The starting design was a 93-residue minibinder, largely helical, for an IrrE N-terminal-like domain-containing protein from Streptomyces. It had no well-defined position on the target, so none of its contacts could be relied on. All structures here were modeled, and every effect on binding is a prediction drawn from them, not a measurement.

Target sequence, possibly one domain of the protein: MSVAESFYIEAGRQYSPHDAVDMLGISIARTWLRDTWGAWCATRRKIVIATGLSVVQERCVLAHEIEHVLADHDGCATGVVAVRQERRADIEAARKLIAISDLCEVAQWADDIRVAAHELHVTERMLRVRLRDLDGEAWPWPAAERGVG

Starting binder sequence: MTELEKLLLLRLILLFRENIISLEEVKSIYSKYGIDVDKIISNVDKDYYYKDDVVYELMDYFPENFPGYEDLTQEEIEKRAKKQGFSFDKSLI

Co-folded model of the target and the binder:
């Protein structure tokens, strides 16, 4: 697959995590979860989503769990490897959920990150993940401040 | 900084992630090695994902300054510590 084809696969606002789950043959269960909004259970081939999430929250959580499926994560990682798997899932989900073209369009007029996230159909946190992934680009909303002058 | 000290600092991040120690405990110990955690995490929003994002910031800081630690499992951390004469409490991992 070419770089250009990969770019078009990052459908942004048109990306449907539910359609992706259907194509992967993964079932979704919704239940109360104590410490998380979602989980991937590789042994049961099931994604579990917390109850009570907004549509946008669920969209972002499902996109994240799909990345565990695509990366073939089995939930057995420990230590630094476990942290890196979670972070990779966030980054890859953000890349699919937020196309650069959509971000550039919204950046021309959105006054703050909450407005931008709403327009992009993502959580503010997922947008911050995307902005950090595109570090070196000038955006009108802060991605992160690390105390570096 | 010695190998054991780096492994201890790395383990503190993981203990914080697992809710075994507080962020204040991490800050206190890191400051003894001249590392200002408040500066590292200054831009992290205090929302639902605060803990995860703090862990990400500390993990970014750690491998940038201490190469060779970026893909360690908990078993590998313990194994290297044992080679330095130290054994972590496995009930905390």
């Amino acid at each position: 697959m070419s770089v250009a084809e990969s770019f078009y696969i990052e459908a942004g606002r048109q990306y449907s995590p539910h359609d992706a789950v259907d194509m992967l043959g993964i079932s979704i269960a919704r239940t109360w979860l104590r410490d998380t909004w979602g989980a991937w259970c590789a042994t049961r081939r099931k994604i579990v989503i917390a109850t009570g999430l907004s549509v946008v929250q669920e969209r972002c959580v499902l996109a994240h769990e799909i990345e565990h499926v695509l990366a073939d994560h089995d939930g057995c990682a420990t230590g630094v490897v476990a942290v890196r798997q979670e972070r990779r899932a966030d980054i890859e989900a953000a890349r699919k959920l937020i196309a650069i073209s959509d971000l550039c369009e919204v950046a021309q007029w959105a006054d703050d990150i909450r407005v931008a996230a709403h327009e992009l159909h993502v959580t503010e946190r997922m947008l911050r993940v995307r902005l950090r992934d595109l570090d070196g680009e000038a955006w009108p909303w802060p991605a992160a401040e690390r105390g570096v002058g | 900084m010695t190998e054991l000290e780096k492994l201890l600092l790395l383990r503190l991040i993981l203990l914080f992630r697992e809710n075994i120690i507080s962020l204040e405990e991490v800050k206190s110990i890191y400051s003894k090695y001249g590392i200002d955690v408040d500066k590292i995490i200054s831009n992290v929003d205090k929302d639902y994902y605060y803990k995860d994002d703090v862990v990400y910031e500390l993990m970014d800081y750690f491998p940038e300054n201490f190469p060779g630690y970026e893909d360690l499992t908990q078993e590998e951390i313990e194994k290297r510590a044992k080679k330095q004469g130290f054994s972590f409490d496995k009930s905390l991992i």

## Trial 1

L14I/V55Q came out behind the starting design in the prediction. The replacements put a beta-branched side chain in the binder's first helix and a polar one in its fourth. Neither design settled on the target, so contacts could not explain the difference. The start remained the current lead.

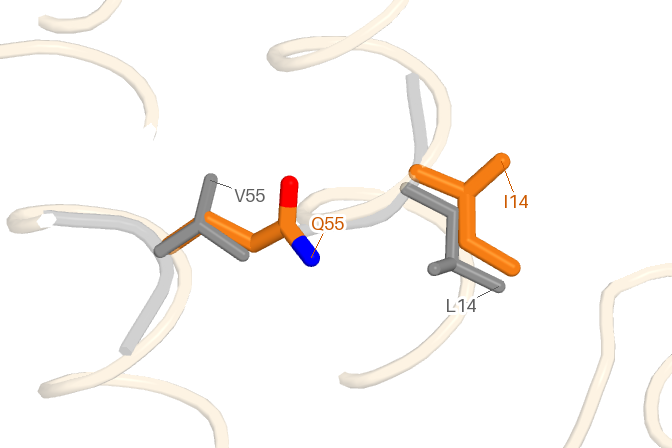
L14I/V55Q, with the old binder laid onto the new pose and no target residue near enough to draw; close-ups show old side chains in gray, new ones in orange and target residues in blue. Throughout, dashed lines are the polar contacts of just the one model drawn; the text goes by what most predictions agree on, which may be fewer bonds.

## Trial 2

R17F/D71N was predicted to strengthen binding and became the current lead. The binder now had a defined placement, with F17 in its first helix resting against target A82 and V83. An aromatic ring plausibly suited these small nonpolar side chains better than a charged arginine. N71, in a loop, only grazed target V80, V81 and R84, although its share of the gain could not be separated out.

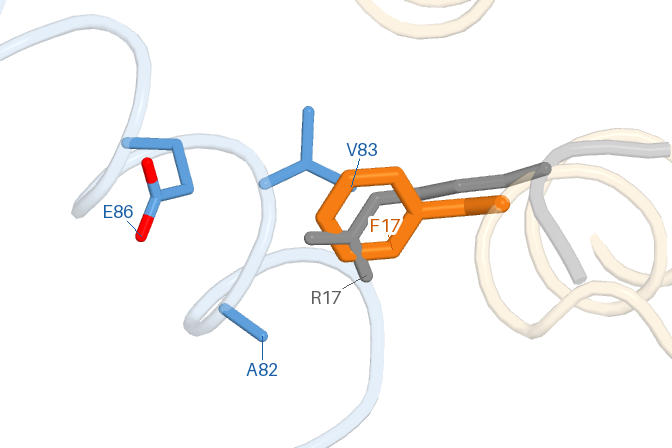
R17F beside target A82, V83 and E86.

## Trial 3

With F17S/E70G/Q74F, predicted affinity decreased sharply, and the placement became unreliable. In the current lead, F17 covered target A82 and V83, E70 lay against target R84 and hydrogen-bonded to it through its own backbone, and Q74 made a backbone hydrogen bond to target T78. Serine offered little nonpolar surface, and glycine may have loosened the loop, but any of the three replacements could have contributed.

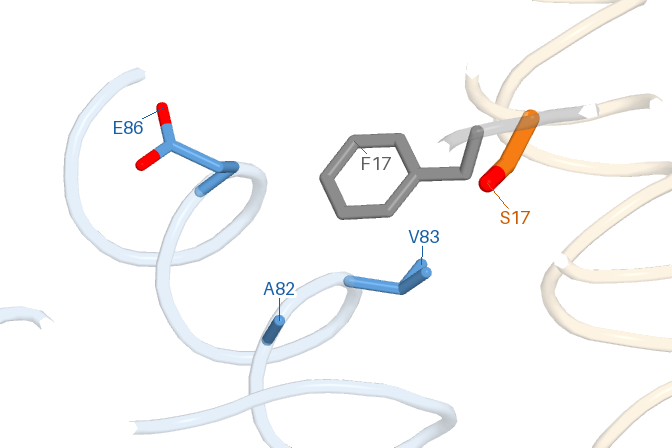
F17S with target A82, V83 and E86.

## Trial 4

L14Y/Y48L underperformed by a wide margin in silico. Binder L14 had fitted against target G79 and V80, while the loop residue Y48 leaned on target W37. The variant had no dependable binding mode. Tyrosine may have been too bulky so near the target backbone, or leucine a poor substitute for the ring at 48.

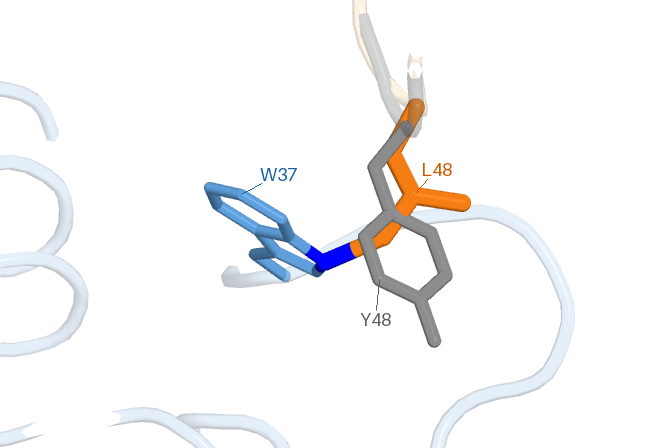
Y48L next to target W37.

## Trial 5

The predicted effect of N43Y/Y56E was strongly negative. Binder N43 had touched target A144, and Y56, in the fourth helix, had lain across target V83, E86 and R87 while hydrogen-bonding to the R87 backbone. The variant could not be placed with confidence. Glutamate removed a broad ring and would have brought negative charge near target E86, a plausible cause, though N43Y changed with it.

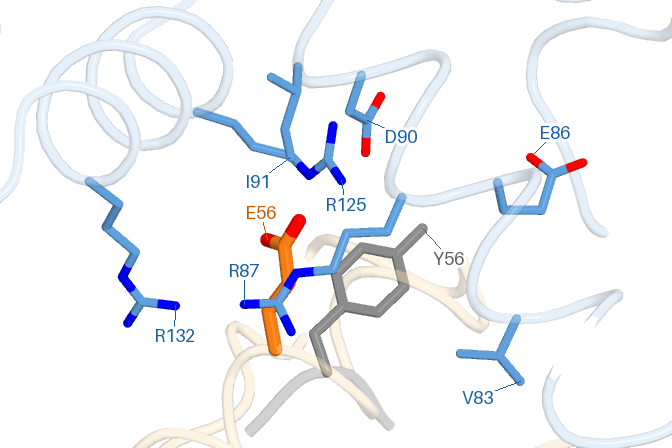
Y56E, with the variant laid onto the earlier pose, among target residues including V83, E86, R87 and D90.

## Trial 6

Y48T/Y69E came out far behind in the prediction. Both tyrosines sat in binder loops, Y48 against target W37 and Y69 just brushing target V80. Without them, the binder's position was uncertain. This was another loss involving the ring at 48, but an acid near the nonpolar V80 could also have been costly.

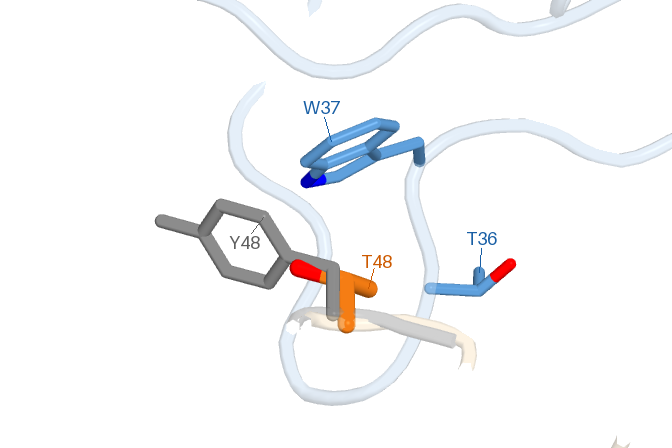
Y48T near target T36 and W37.

## Trial 7

F17L/E18R was predicted to weaken binding greatly, and it left no clear docking arrangement. Leucine kept position 17 hydrophobic, yet may not have covered target A82 and V83 as the flat ring had. Binder E18 had made no persistent target contact, though reversing its charge could have mattered indirectly.

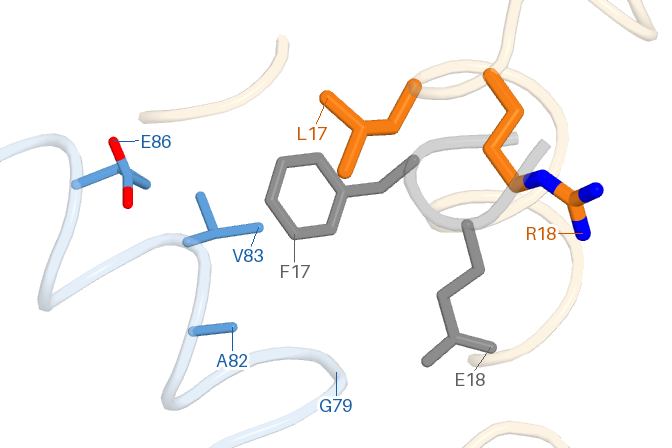
F17L/E18R with target G79, A82, V83 and E86.

## Trial 8

D45R/Y56Q/E70L underperformed the current lead in silico. Binder D45 had formed a salt bridge with target R128, so arginine would have set like charges together. Glutamine gave up the Y56 ring that spanned target V83, E86 and R87, and leucine removed the acid beside target R84. No reliable complex emerged to distinguish these possible causes.

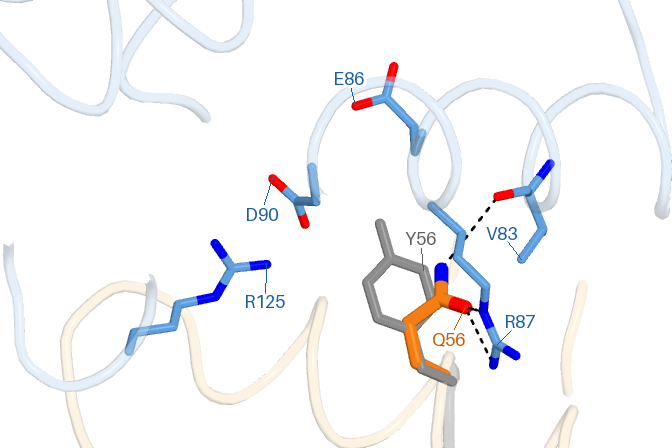
Y56Q among target V83, E86, R87, D90 and R125.

## Trial 9

Predicted affinity decreased steeply with E70H/L72E. This binder loop had been held through its main chain, with E70 hydrogen-bonded to target R84 and L72 to the backbone of target V80 and V81. Such bonds do not require a particular side chain, yet the defined placement disappeared. The replacements may have altered the loop's shape or its fit to the neighboring valines.

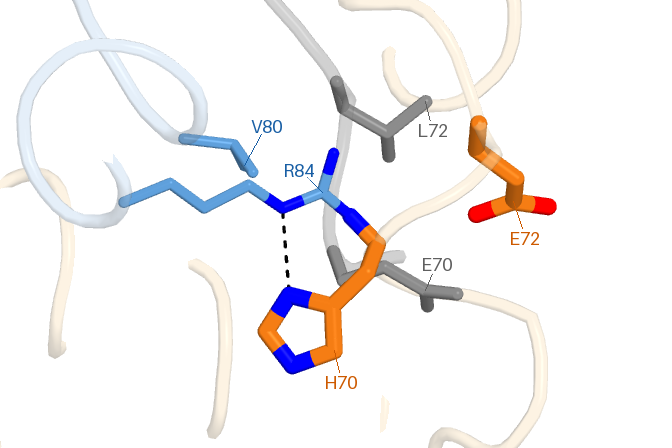
E70H/L72E beside target V80 and R84.

## Trial 10

For F17V/D45E/Y49F, the predicted effect was large and negative, with no trustworthy placement. Valine shrank the side chain facing target A82 and V83. Glutamate lengthened the acid paired with target R128, and phenylalanine dropped the hydroxyl from a binder loop residue that had rested on target W37 and R125. Losing F17 was the most drastic change chemically, but the milder two were not tested alone.

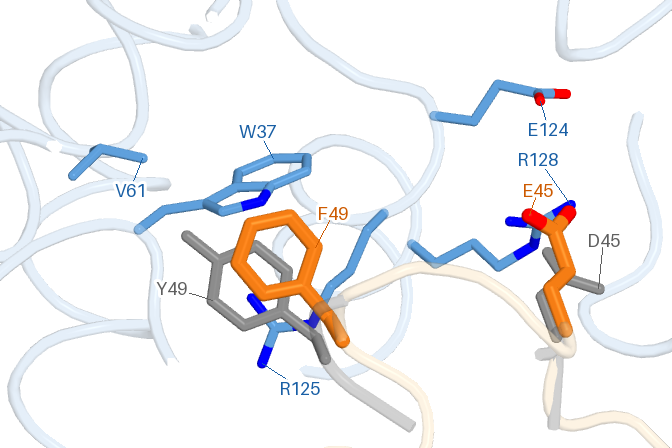
D45E/Y49F, with the variant laid onto the earlier pose, near target residues including W37, R125 and R128.

## Trial 11

E70D/L72F came out a long way behind in the prediction. Aspartate kept the charge at 70 and phenylalanine kept 72 hydrophobic, but the loop's former hold on target V80, V81 and R84 gave way to an unresolved arrangement. Together with trial 9, this suggested that side-chain length and shape mattered in this loop, beyond general chemical class.

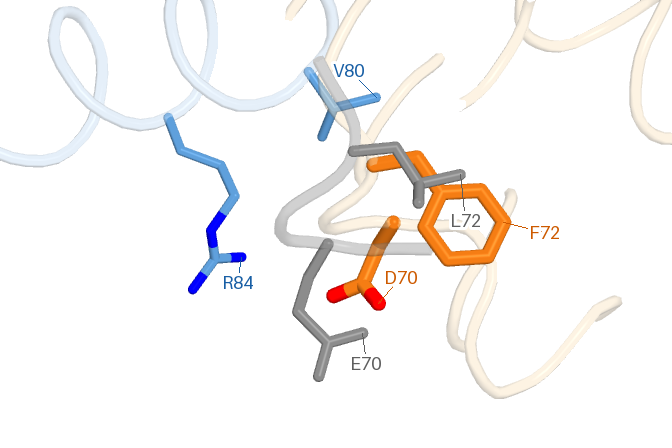
E70D/L72F, with the variant laid onto the earlier pose, beside target V80 and R84.

## Trial 12

F17M/E18Q was predicted to weaken binding substantially. The binder again lacked a settled position, although methionine was large and nonpolar and E18 had held no lasting target contact. Serine, leucine, valine and methionine at 17 had now all accompanied large losses. The pattern pointed to a preference for the ring over target A82 and V83, though each variant carried other replacements.

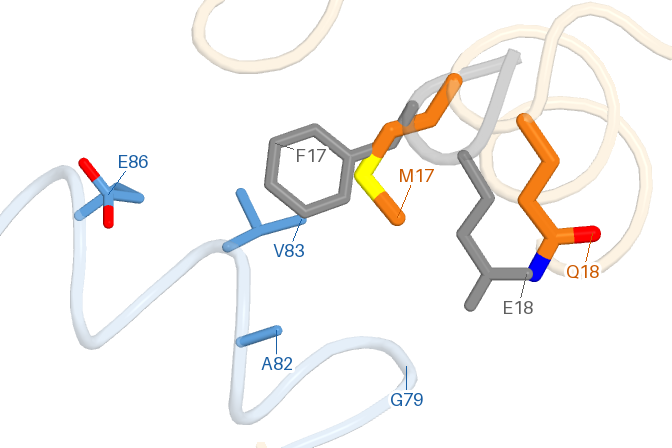
F17M/E18Q with target G79, A82, V83 and E86.

## Trial 13

With D53M/Y69E, predicted affinity decreased. D53, in the binder's fourth helix, had lain against target R125 and formed a salt bridge that methionine could not make. Y69E, also part of trial 6, replaced a ring in light contact with target V80. The variant's placement was uncertain, and either replacement could have been responsible.

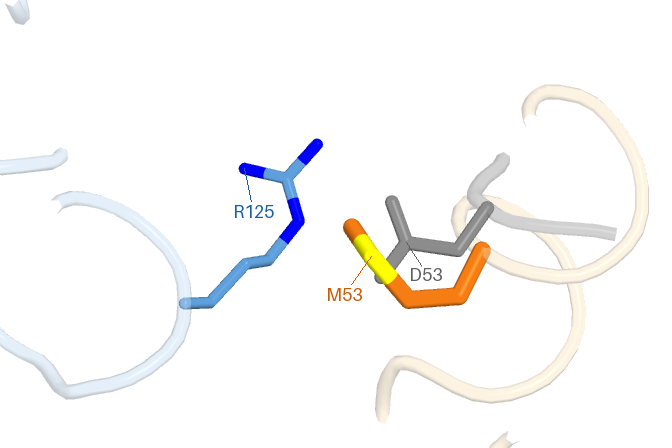
D53M, with the variant laid onto the earlier pose, next to target R125.

## Trial 14

N19G/P63L strongly outperformed the current lead in silico and replaced it. Neither original residue had a stable target contact. G19, in a loop, still had none, and L63, in the fourth helix, only skimmed target V80 and R84.

The larger change was a shift of the binder on the target. Binder Y50 came to rest on target R125 and binder M59 on target V83, while binder L14 left target V80 and binder Y48 and Y49 left target W37. Removing proline may have relaxed the helix, and glycine may have eased a turn, but neither effect was isolated. The W37 contact was evidently dispensable in this arrangement.

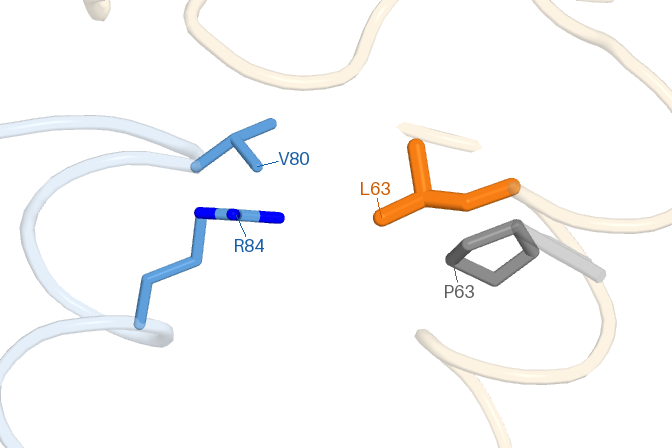
P63L near target V80 and R84.

## Trial 15

The predicted effect of V44I/Q74N/L92I was positive, making this variant the current lead. N74, in the binder's fifth helix, kept the backbone hydrogen bond to target T78, and now also nestled against T78 and hydrogen-bonded to the target G79 backbone. The shorter amide seemed to fit this target loop better. In the binder's loops, I44 gained a faint contact with target E137, and position 92 still had no consistent partner. N74 offered the clearest explanation, though it was not tried alone.

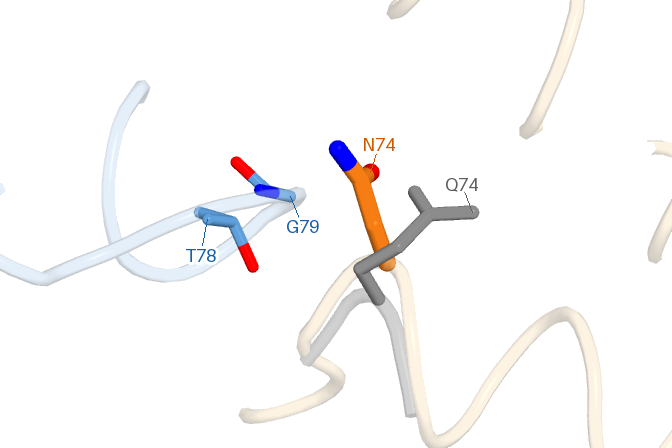
Q74N beside target T78 and G79.

## Trial 16

R11K/I20E/I29V came out behind in the prediction and was not kept. None of these binder positions, in the first helix, a loop and the second helix respectively, held a regular target contact before or after. Elsewhere, binder E57 gained a salt bridge with target R132, while binder D53 stopped packing against it. These contacts did not clearly explain the loss, and changing two isoleucines may instead have disturbed the binder's own packing.

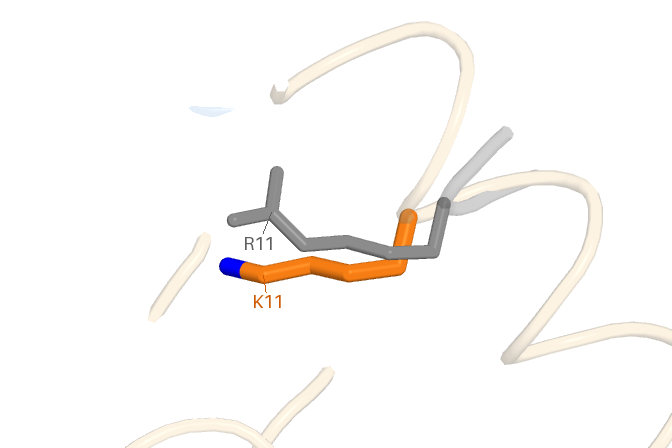
R11K, with no target residue near enough to draw.

## What the predictions favor

The best design came from trial 15 and carried R17F/N19G/V44I/P63L/D71N/Q74N/L92I. It came out far ahead of the start in the prediction, with a confidently modeled interface.

Final binder sequence: MTELEKLLLLRLILLFFEGIISLEEVKSIYSKYGIDVDKIISNIDKDYYYKDDVVYELMDYFLENFPGYENLTNEEIEKRAKKQGFSFDKSII

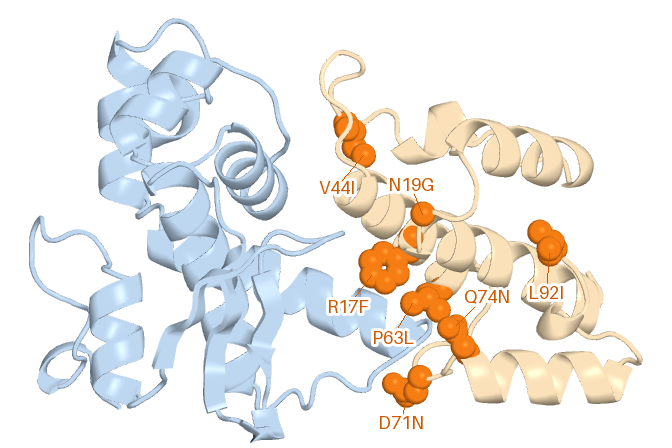
The whole final complex, with the target in pale blue, the binder in pale orange and side chains that differ from the start as orange spheres.

The predictions favored nonpolar cover for the target's G79 to V83 stretch. Binder F17 lay on A82 and V83, L14 on G79, L10 on V80, V55 on V83, and M59 on both V80 and V83. Binder Y56 reached across target V83, E86 and R87, hydrogen-bonding to the E86 and R87 backbone and to D90. Aromatic rings at 17 and 56 were the best-supported choices, with the caveat that replacements were always tested in groups.

The target's arginines were met by acids and tyrosines. Binder D45 paired with R128, D53 with R125 and R132, and D60 with R87, while binder Y48 rested on E124 and R128, and Y50 on R125. Backbone hydrogen bonds tied binder E70 to target R84, L72 to V80, N74 to T78 and D45 to E137. A short amide at 74 appeared to suit the target loop, and glycine at 19 with leucine at 63 accompanied the largest predicted gain.

The predictions argued against giving up the rings at 17 and 56, removing the acids at 45 and 53, or substituting E70 and L72, even conservatively. Extra negative charge near target E86 and D90 also looked unfavorable on chemical grounds, and binder D52 remained close to both, a possible repulsion that no trial tested.